# Tuning a helical minibinder against a DUF1643 protein

The starting design is a 72-residue minibinder whose three helices sit against a bacterial DUF1643 domain-containing protein. All structures here are computed, and each gain or loss in binding reflects how a prediction model rates the interface, not a measurement.

Target: MKPNNEQINLDIDSDNSGATFSKCRNHRYLLWRKWNTSLPNIMFIGLNPSTANEYVNDPTIIRCIKFSKNWGFGSLYMVNLFSIRTPHPSDLEKKTDIVGKKNDYWILKTSKKVSKSIACWGNYGSLNDRDLEVKKLIRNLFYLKLNKSGQPAHPLYLKSHIEPFPYK

Starting design: MPPPNETPEERRERLRQQIIDLFNRESDEFFEYEVEEEGADPEELRAGQAEFLEELLEDHDSDLERVIKMLQ

Computed backbone of the complex, before any changes:
């Protein structure tokens, strides 16, 4: 029996914890965590990846899981406006290929699997009009809190009882 | 290195203190960014950080070493 492309796709469907990267791993397109597959799915859209991977959470993922459980969801997907892995958002202006070639594909594919999407990318989301580009891919978009700029705030350290609001 | 003759409760308290120290180091950098670049309210942000730390320790009391690895 010949192996097929399903092995690449197993990162999405096979485990309760996973992530999909570019071949060189400079871009993280998708991260997921599942804890009750009989409940609906939710997507969060951040600015760019932090340190979480297939095996390890970061504080943001832990926080988003907590929110998702409080709201009655059973699985979380994390995508980003820019899929490039960098520790400093200010570096995005200095780098090339920051979106990543497959990022829009993963955002769109994931958006079809979720019942709610949460924007949480912050003020840098307007870089290269990326927030506008991604908003065109997603219909059912929400936010937790808006910054003074009107951009949706990062979710880490928001109050645990916060509820999402429709983002227009 | 753990102290000699450490009890299970002493180990728990040592690991919790390591988490607190790591968290405070990372949260100060995040705090500066959120206030300067995102316009976050400093009081609300510190309250949220305190809430997150308390929940992190409570929710992961049975797996504190995994929390330490995450924060390193």
């Amino acid at each position: 029996m010949k192996p097929n492309n399903e092995q690449i796709n197993l990162d999405i469907d096979s485990d309760n914890s996973g992530a999909t990267f570019s071949k060189c791993r400079n871009h993280r397109y998708l991260l997921w965590r599942k804890w009750n597959t009989s409940l609906p799915n939710i997507m969060f859209i951040g600015l760019n990846p932090s340190t979480a991977n297939e095996y390890v959470n970061d504080p943001t993922i832990i926080r988003c899981i907590k929110f998702s459980k409080n709201w009655g969801f059973g699985s979380l997907y994390m995508v980003n406006l820019f899929s490039i892995r960098t520790p400093h958002p200010s570096d995005l202006e200095k780098k090339t290929d920051i979106v990543g070639k497959k990022n829009d594909y993963w955002i769109l594919k994931t958006s079809k699997k979720v019942s709610k999407s949460i924007a949480c990318w912050g003020n840098y989301g307007s870089l290269n009009d990326r927030d506008l580009e991604v908003k065109k891919l997603i219909r059912n978009l929400f936010y937790l809190k808006l910054n003074k700029s009107g951009q949706p705030a990062h979710p880490l350290y928001l109050k645990s009882h916060i509820e999402p609001f429709p983002y227009k | 290195m753990p102290p000699p003759n450490e009890t299970p409760e002493e180990r728990r308290e040592r690991l919790r203190q390591q988490i607190i120290d790591l968290f405070n180091r990372e949260s100060d950098e995040f705090f500066e960014y959120e206030v300067e670049e995102e316009g976050a309210d400093p009081e609300e942000l510190r309250a949220g950080q305190a809430e997150f730390l308390e929940e992190l320790l409570e929710d992961h009391d049975s797996d504190l070493e995994r929390v330490i690895k995450m924060l390193q």

The binder's Phe23, Phe30, Leu45, Gln49 and Phe52 gather around Tyr157 in a target loop. Binder Glu38 hydrogen-bonds to target Asn123 and Asn147, while acidic side chains on helix 2 pair with target Arg63, Lys66 and Lys145.

Each variant is made from and compared with the reference, the best design so far. Residues belong to the binder unless marked as the target's.

## Variant 1

What happens on changing glutamate 29 to alanine and leucine 56 to aspartate?

Result: The pair is predicted to be very harmful and is dropped. Glu29 has no lasting target contact, and Leu56 only grazes target Ile62. The variant cannot be placed reliably, so contacts offer no explanation, although aspartate generally suits helices poorly.

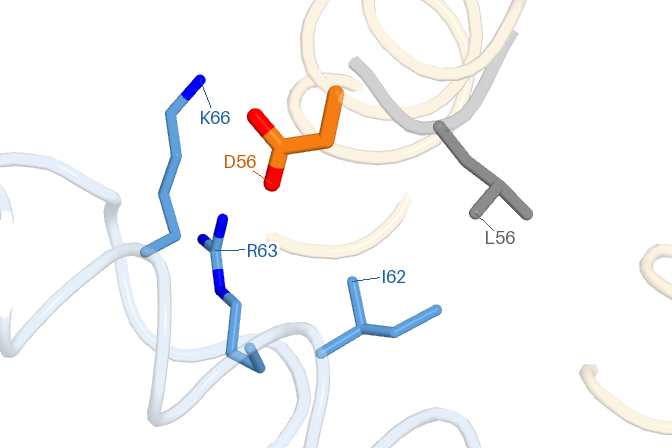
Leucine 56 to aspartate, overlaid on the reference pose, with the old side chain gray, the new orange, and target Ile62, Arg63 and Lys66 blue. Throughout, dashed lines are the polar contacts of just the one model drawn; some don't hold up in repeat predictions, and the text doesn't count them.

## Variant 2

What about phenylalanine 30 to tyrosine with glutamate 38 to asparagine?

Result: These changes are predicted to be harmless, but the reference stays. Tyr30 keeps target His154 and Tyr157 while losing Leu156. The shorter Asn38 gives up target Gly122 and Asn147 yet still hydrogen-bonds to the Asn123 backbone, which may be the more important link.

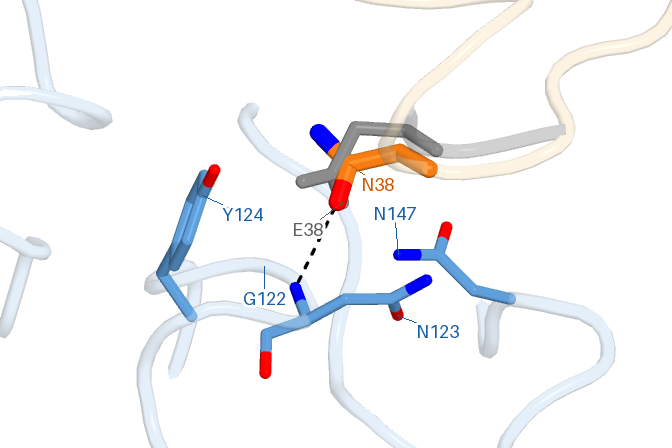
Glutamate 38 to asparagine, beside target Gly122, Asn123, Tyr124 and Asn147.

## Variant 3

How do tyrosine 33 to arginine and glutamate 34 to glutamine fare?

Result: Together they are predicted to be harmless, leaving the reference unchanged. Arg33 rests on target Pro89 as the ring did, and losing target Tyr124 appears to cost little. Position 34 skims target His154 either way.

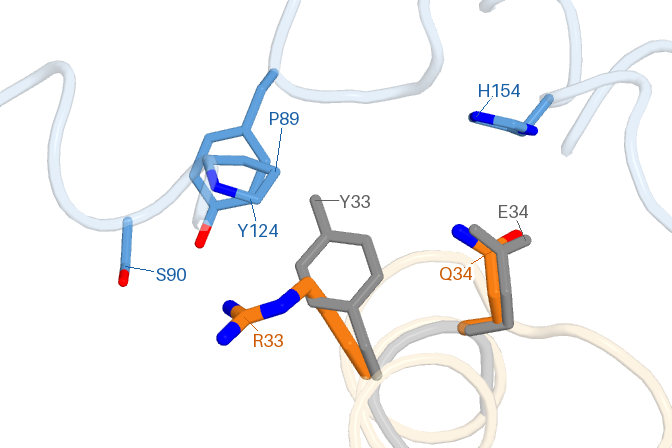
Tyrosine 33 to arginine and glutamate 34 to glutamine, near target Pro89, Tyr124 and His154.

## Variant 4

What follows from tyrosine 33 to valine, glycine 48 to tyrosine, glutamine 49 to methionine and histidine 60 to tyrosine?

Result: This set is expected to hurt badly and is discarded. Tyr48 reaches target Leu158 and Lys159, and positions 49 and 60 keep their partners. However, Val33 loses touch with the target, and salt bridges to target Lys145 (from Glu44) and Arg63 (from Glu51) break, perhaps outweighing the added packing.

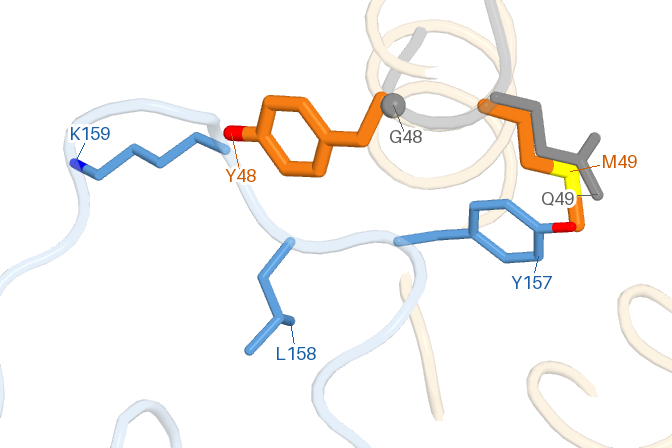
Glycine 48 to tyrosine and glutamine 49 to methionine, with target Tyr157, Leu158 and Lys159.

## Variant 5

What comes of glutamate 26 to arginine, phenylalanine 30 to methionine, isoleucine 68 to valine and methionine 70 to glutamine?

Result: The combination is predicted to be helpful and becomes the reference. Arg26 reaches target Pro59, a new contact for this position. Gln70 trades packing on target Asp58 and Pro59 for a hydrogen bond to Asn57, a natural partner for an amide. Met30 touches less than the ring did, and position 68 stays off the interface. No single change can take the credit.

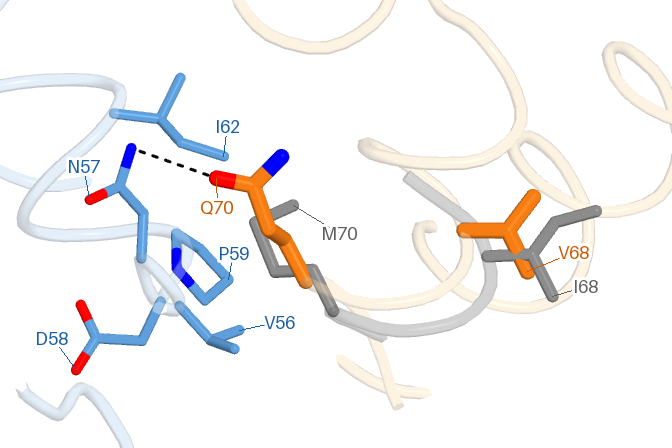
Methionine 70 to glutamine and isoleucine 68 to valine, with target Asn57, Asp58, Pro59 and Ile62.

## Variant 6

What is the effect of glutamate 38 to leucine plus glutamate 55 to aspartate?

Result: Predicted to be very harmful, the pair is set aside. Leucine's side chain cannot make glutamate's hydrogen bonds to target Asn123 and Asn147, a likely cause. Asp55 keeps the salt bridge to target Arg63 but loses Ser160, and the binder shifts.

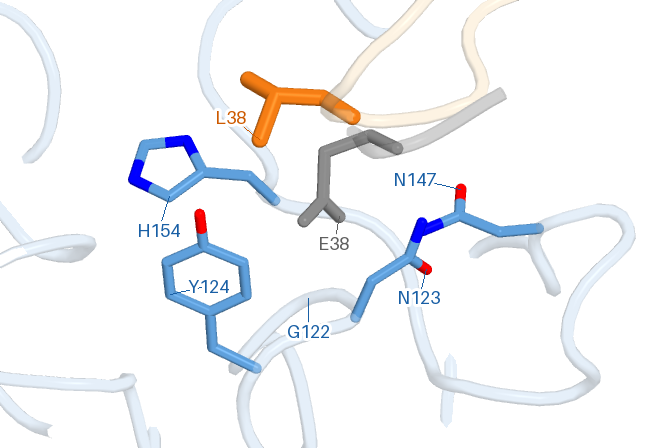
Glutamate 38 to leucine, among target Gly122, Asn123, Asn147 and His154.

## Variant 7

How does the design take glutamate 38 to proline, glutamate 44 to lysine, phenylalanine 52 to leucine and aspartate 59 to leucine?

Result: These changes are expected to hurt and are not kept. Lys44 faces target Lys145 with a like charge, and Leu59 cannot pair with target Lys66. In a shifted pose, Leu52 loses target Leu156 and Tyr157, while Pro38 hydrogen-bonds to target Asn123 only through its own backbone.

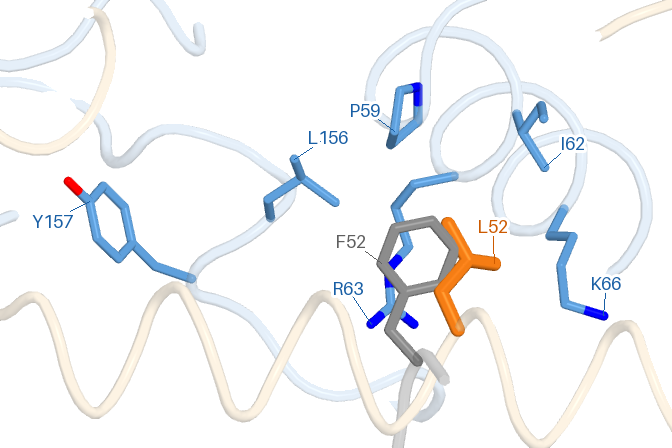
Phenylalanine 52 to leucine, with target Pro59, Ile62, Arg63, Lys66, Leu156 and Tyr157.

## Variant 8

What do glycine 48 to leucine and glutamine 49 to tyrosine do?

Result: They are expected to hurt greatly, so the reference stands. Both larger side chains lie against target Tyr157, but the binder moves and Glu38 loses target Gly122 and His154. As in variant 4, bulk at position 48 may disturb a close fit.

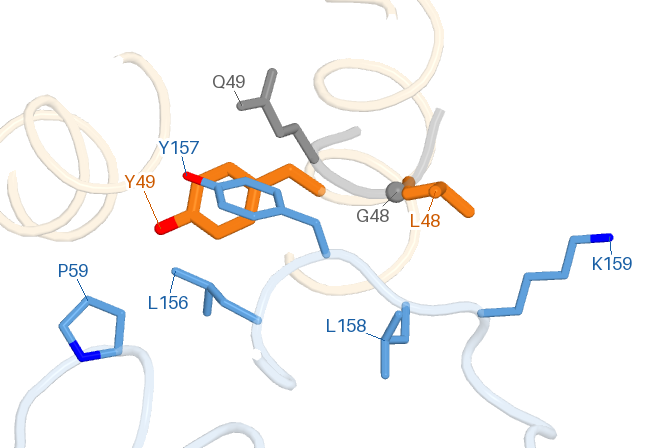
Glycine 48 to leucine and glutamine 49 to tyrosine, by target Leu156, Tyr157 and Lys159.

## Variant 9

What about glutamate 51 to histidine with aspartate 59 to tyrosine?

Result: The pair is predicted to be very harmful and goes no further. Glu51 hydrogen-bonds to target Ser160, and Asp59 pairs with target Lys66. Removing both acids may be responsible, but there is no dependable pose to inspect.

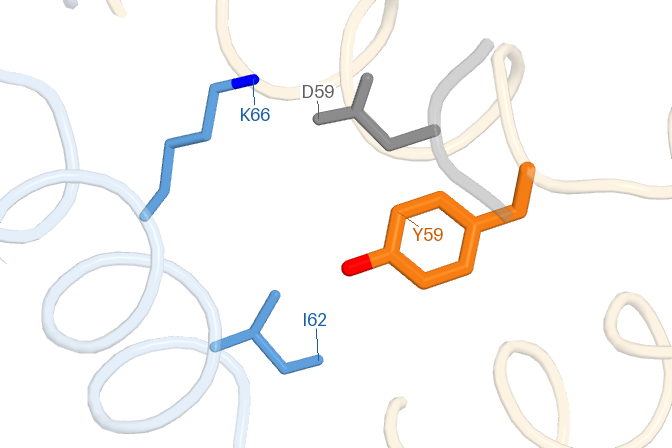
Aspartate 59 to tyrosine, overlaid on the reference pose near target Ile62 and Lys66.

## Variant 10

How do glutamate 38 to tyrosine, leucine 45 to phenylalanine, glutamine 49 to histidine and phenylalanine 52 to isoleucine fare?

Result: This variant is expected to hurt severely and is dropped. It replaces the hydrogen-bonding Glu38 and three neighbors of target Tyr157 at once. Its placement is too uncertain to reveal new contacts.

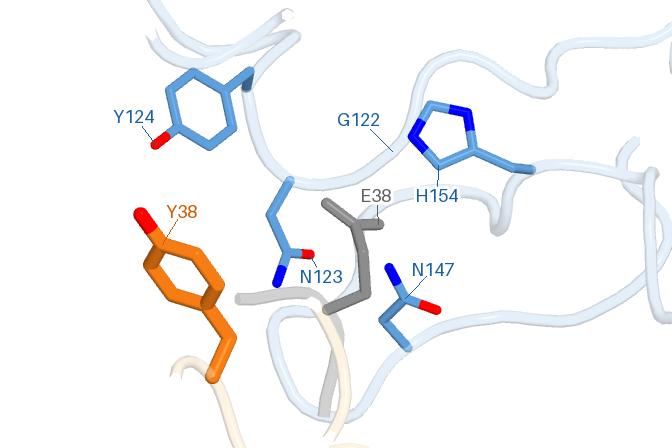
Glutamate 38 to tyrosine, overlaid on the reference pose near target Asn123, Asn147 and His154.

## Variant 11

What follows from glutamate 34 to leucine and glutamine 49 to asparagine?

Result: The pair is expected to help and is carried into a new reference. Where Glu34 only brushed target His154, Leu34 packs against that ring and target Tyr157, plausibly a better match for a nonpolar side chain. Asn49 keeps target Tyr157. The binder resettles, bringing Phe23 and Ser27 onto target Pro59, though Glu37 loses its backbone bond to target Asn123. Neither change is tested alone.

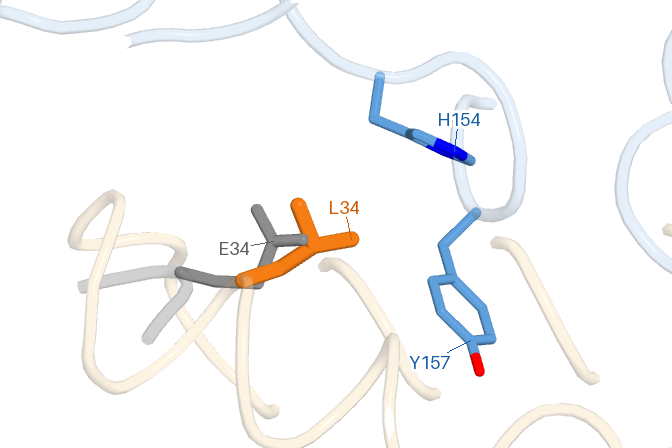
Glutamate 34 to leucine, beside target His154 and Tyr157.

## Variant 12

What comes of phenylalanine 23 to histidine, glutamate 37 to valine, glutamate 44 to glutamine and leucine 56 to lysine?

Result: The set is predicted to be very harmful and is discarded. The more polar His23 loses target Pro59 and Leu156, and Gln44 reduces the salt bridge with target Lys145 to a hydrogen bond. Lys56 makes no lasting contact. Val37 engages target Asn123 and Tyr124, but in the shifted pose Arg26 and Ser27 leave target Pro59.

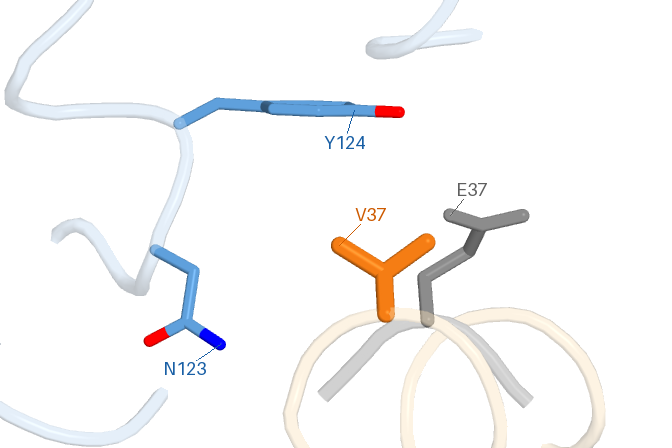
Glutamate 37 to valine, next to target Asn123 and Tyr124.

## Variant 13

What happens with arginine 26 to tryptophan, serine 27 to valine, tyrosine 33 to leucine and aspartate 63 to glutamine?

Result: Expected to hurt badly, these changes are left behind. Trp26 spreads across target Asp58, Pro59 and Leu156, while contacts at positions 33 and 63 are unchanged. Val27 lacks serine's hydrogen bonds to target Tyr157, which Phe31 and Asn49 also leave as the binder moves. That loosening may explain the outcome.

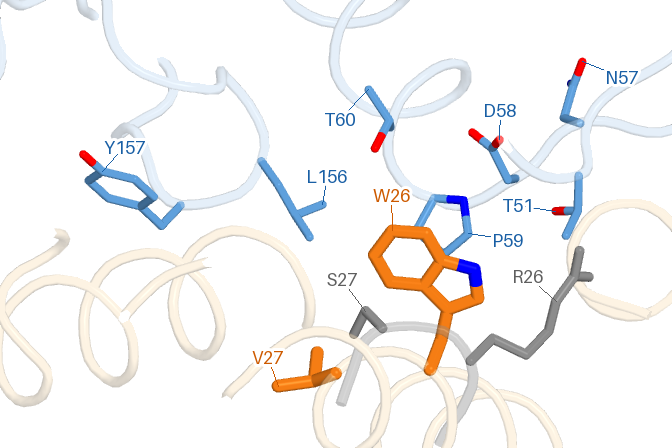
Arginine 26 to tryptophan and serine 27 to valine, with target Asp58, Pro59, Leu156 and Tyr157.

## Variant 14

What is the effect of glutamate 38 to serine and aspartate 63 to glutamate?

Result: They are predicted to be very harmful, and the reference holds. Position 63 stays clear of the target, so suspicion falls on Ser38, probably too short to bond to target Asn123. Glu37 takes up that bond in a shifted pose, but Asp59 loses target Lys66.

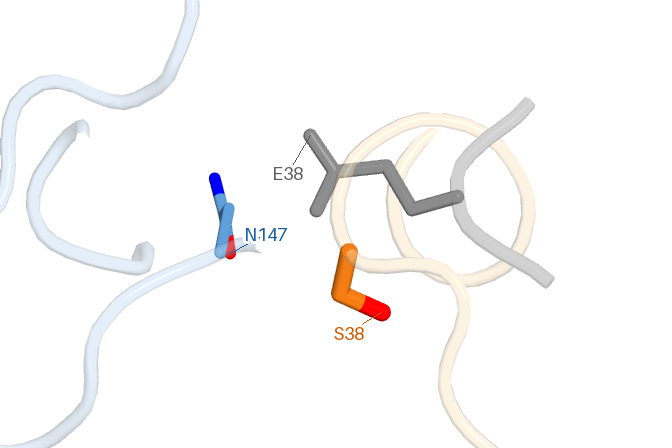
Glutamate 38 to serine near target Asn147, with the old binder overlaid on the new pose.

## Variant 15

How does the design take leucine 45 to glycine, histidine 60 to lysine, valine 67 to leucine and glutamine 70 to alanine?

Result: The combination is expected to hurt greatly and is not kept. Gly45 has no side chain to lay on target Tyr157 and may weaken its helix. The other three positions all lose target Leu10 as the binder moves.

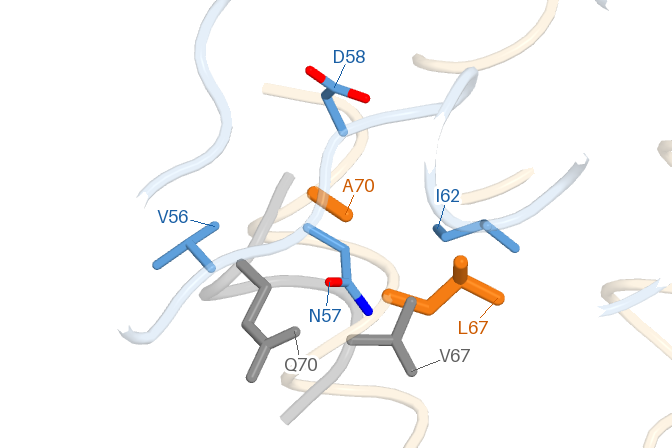
Glutamine 70 to alanine and valine 67 to leucine near target Asn57 and Ile62, with the old binder overlaid on the new pose.

## Variant 16

What about methionine 30 to tryptophan, phenylalanine 31 to leucine, valine 67 to glutamine and glutamine 70 to tryptophan?

Result: This set is predicted to be very harmful and is dropped. Trp30 exchanges target His154 for Pro89, the smaller Leu31 loses target Tyr157, and positions 67 and 70 leave target Leu10. The two large rings may contribute to the altered pose.

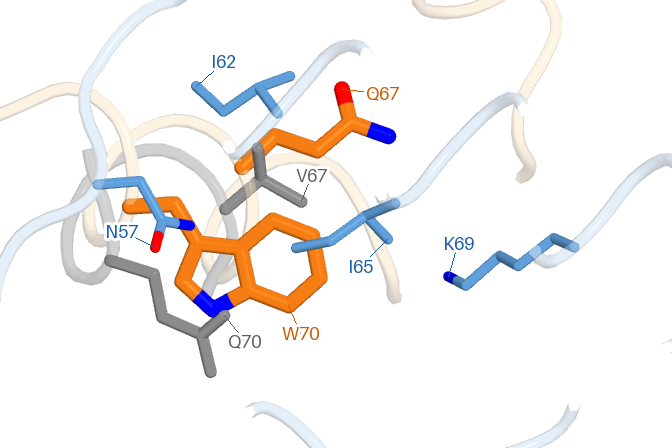
Glutamine 70 to tryptophan and valine 67 to glutamine near target Asn57 and Ile62, with the old binder overlaid on the new pose.

## Variant 17

What do aspartate 28 to glutamate and histidine 60 to aspartate do?

Result: They are predicted to be harmless, without displacing the reference. Position 28 remains out of contact. Asp60 loses target Leu10 and Asp59 loses target Lys66, perhaps offset by Leu56 meeting target Ile62 and Gln70 engaging target Tyr55 and Val56.

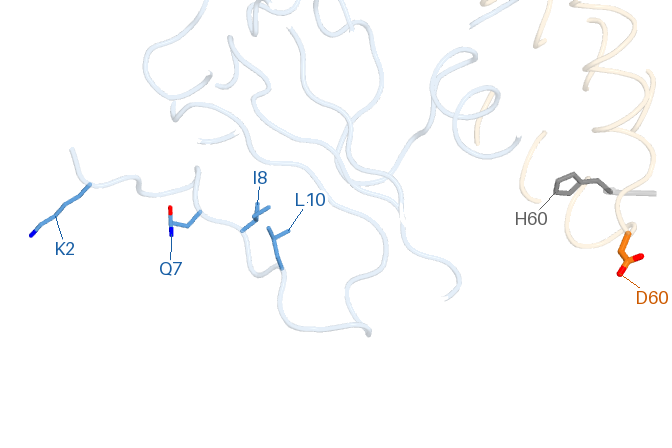
Histidine 60 to aspartate, with target Lys2, Gln7, Ile8 and Leu10.

## Variant 18

What follows from methionine 30 to phenylalanine, leucine 34 to glutamate, histidine 60 to aspartate and serine 62 to alanine?

Result: These changes are expected to hurt and are not adopted. Phe30 adds target Tyr157, but Glu34 loses target His154, and Phe23 and Ser27 slide off target Pro59. Asp60, which again loses target Leu10, was tolerated in variant 17, and position 62 makes no lasting contact. The helix 1 changes are therefore the likelier cause.

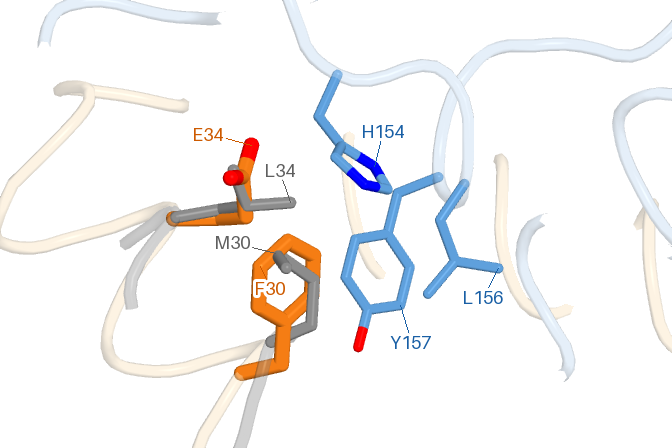
Methionine 30 to phenylalanine and leucine 34 to glutamate, with target His154, Leu156 and Tyr157.

## What does this target want from a binder?

The best design is variant 11, predicted to bind far better than the start. It carries Arg26, Met30, Val68 and Gln70 from variant 5, plus Leu34 and Asn49.

Final design: MPPPNETPEERRERLRQQIIDLFNRRSDEMFEYLVEEEGADPEELRAGNAEFLEELLEDHDSDLERVVKQLQ

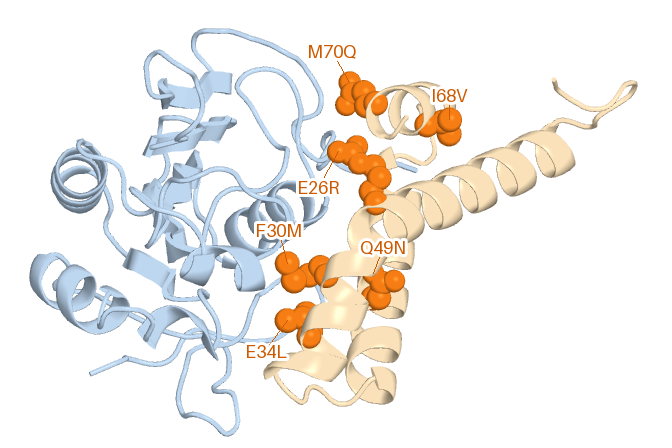
The final complex, with the target pale blue, the binder pale orange and side chains that differ from the start as orange spheres.

The predictions favor a snug, largely nonpolar surface over target Pro59, His154, Leu156 and Tyr157. Phe23, Met30, Phe31, Leu34 and Leu45 supply it, joined by Arg26, Asn49 and a small hydrogen-bonding Ser27. Phe52 covers target Ile62, Arg63 and Lys66, while Val67 and Gln70 meet target Leu10.

Around that surface, they favor a side chain at position 38 that can hydrogen-bond to the target's Asn123 backbone, as glutamate and asparagine do. Acids at positions 44, 51, 55 and 59 suit target Lys145, Ser160 and Lys66.

The predictions disfavor nonpolar or very short residues at 38, bulk at 48, a positive charge at 44 and thinner packing around target Tyr157. Because every variant combines changes, these preferences for single positions remain inferences.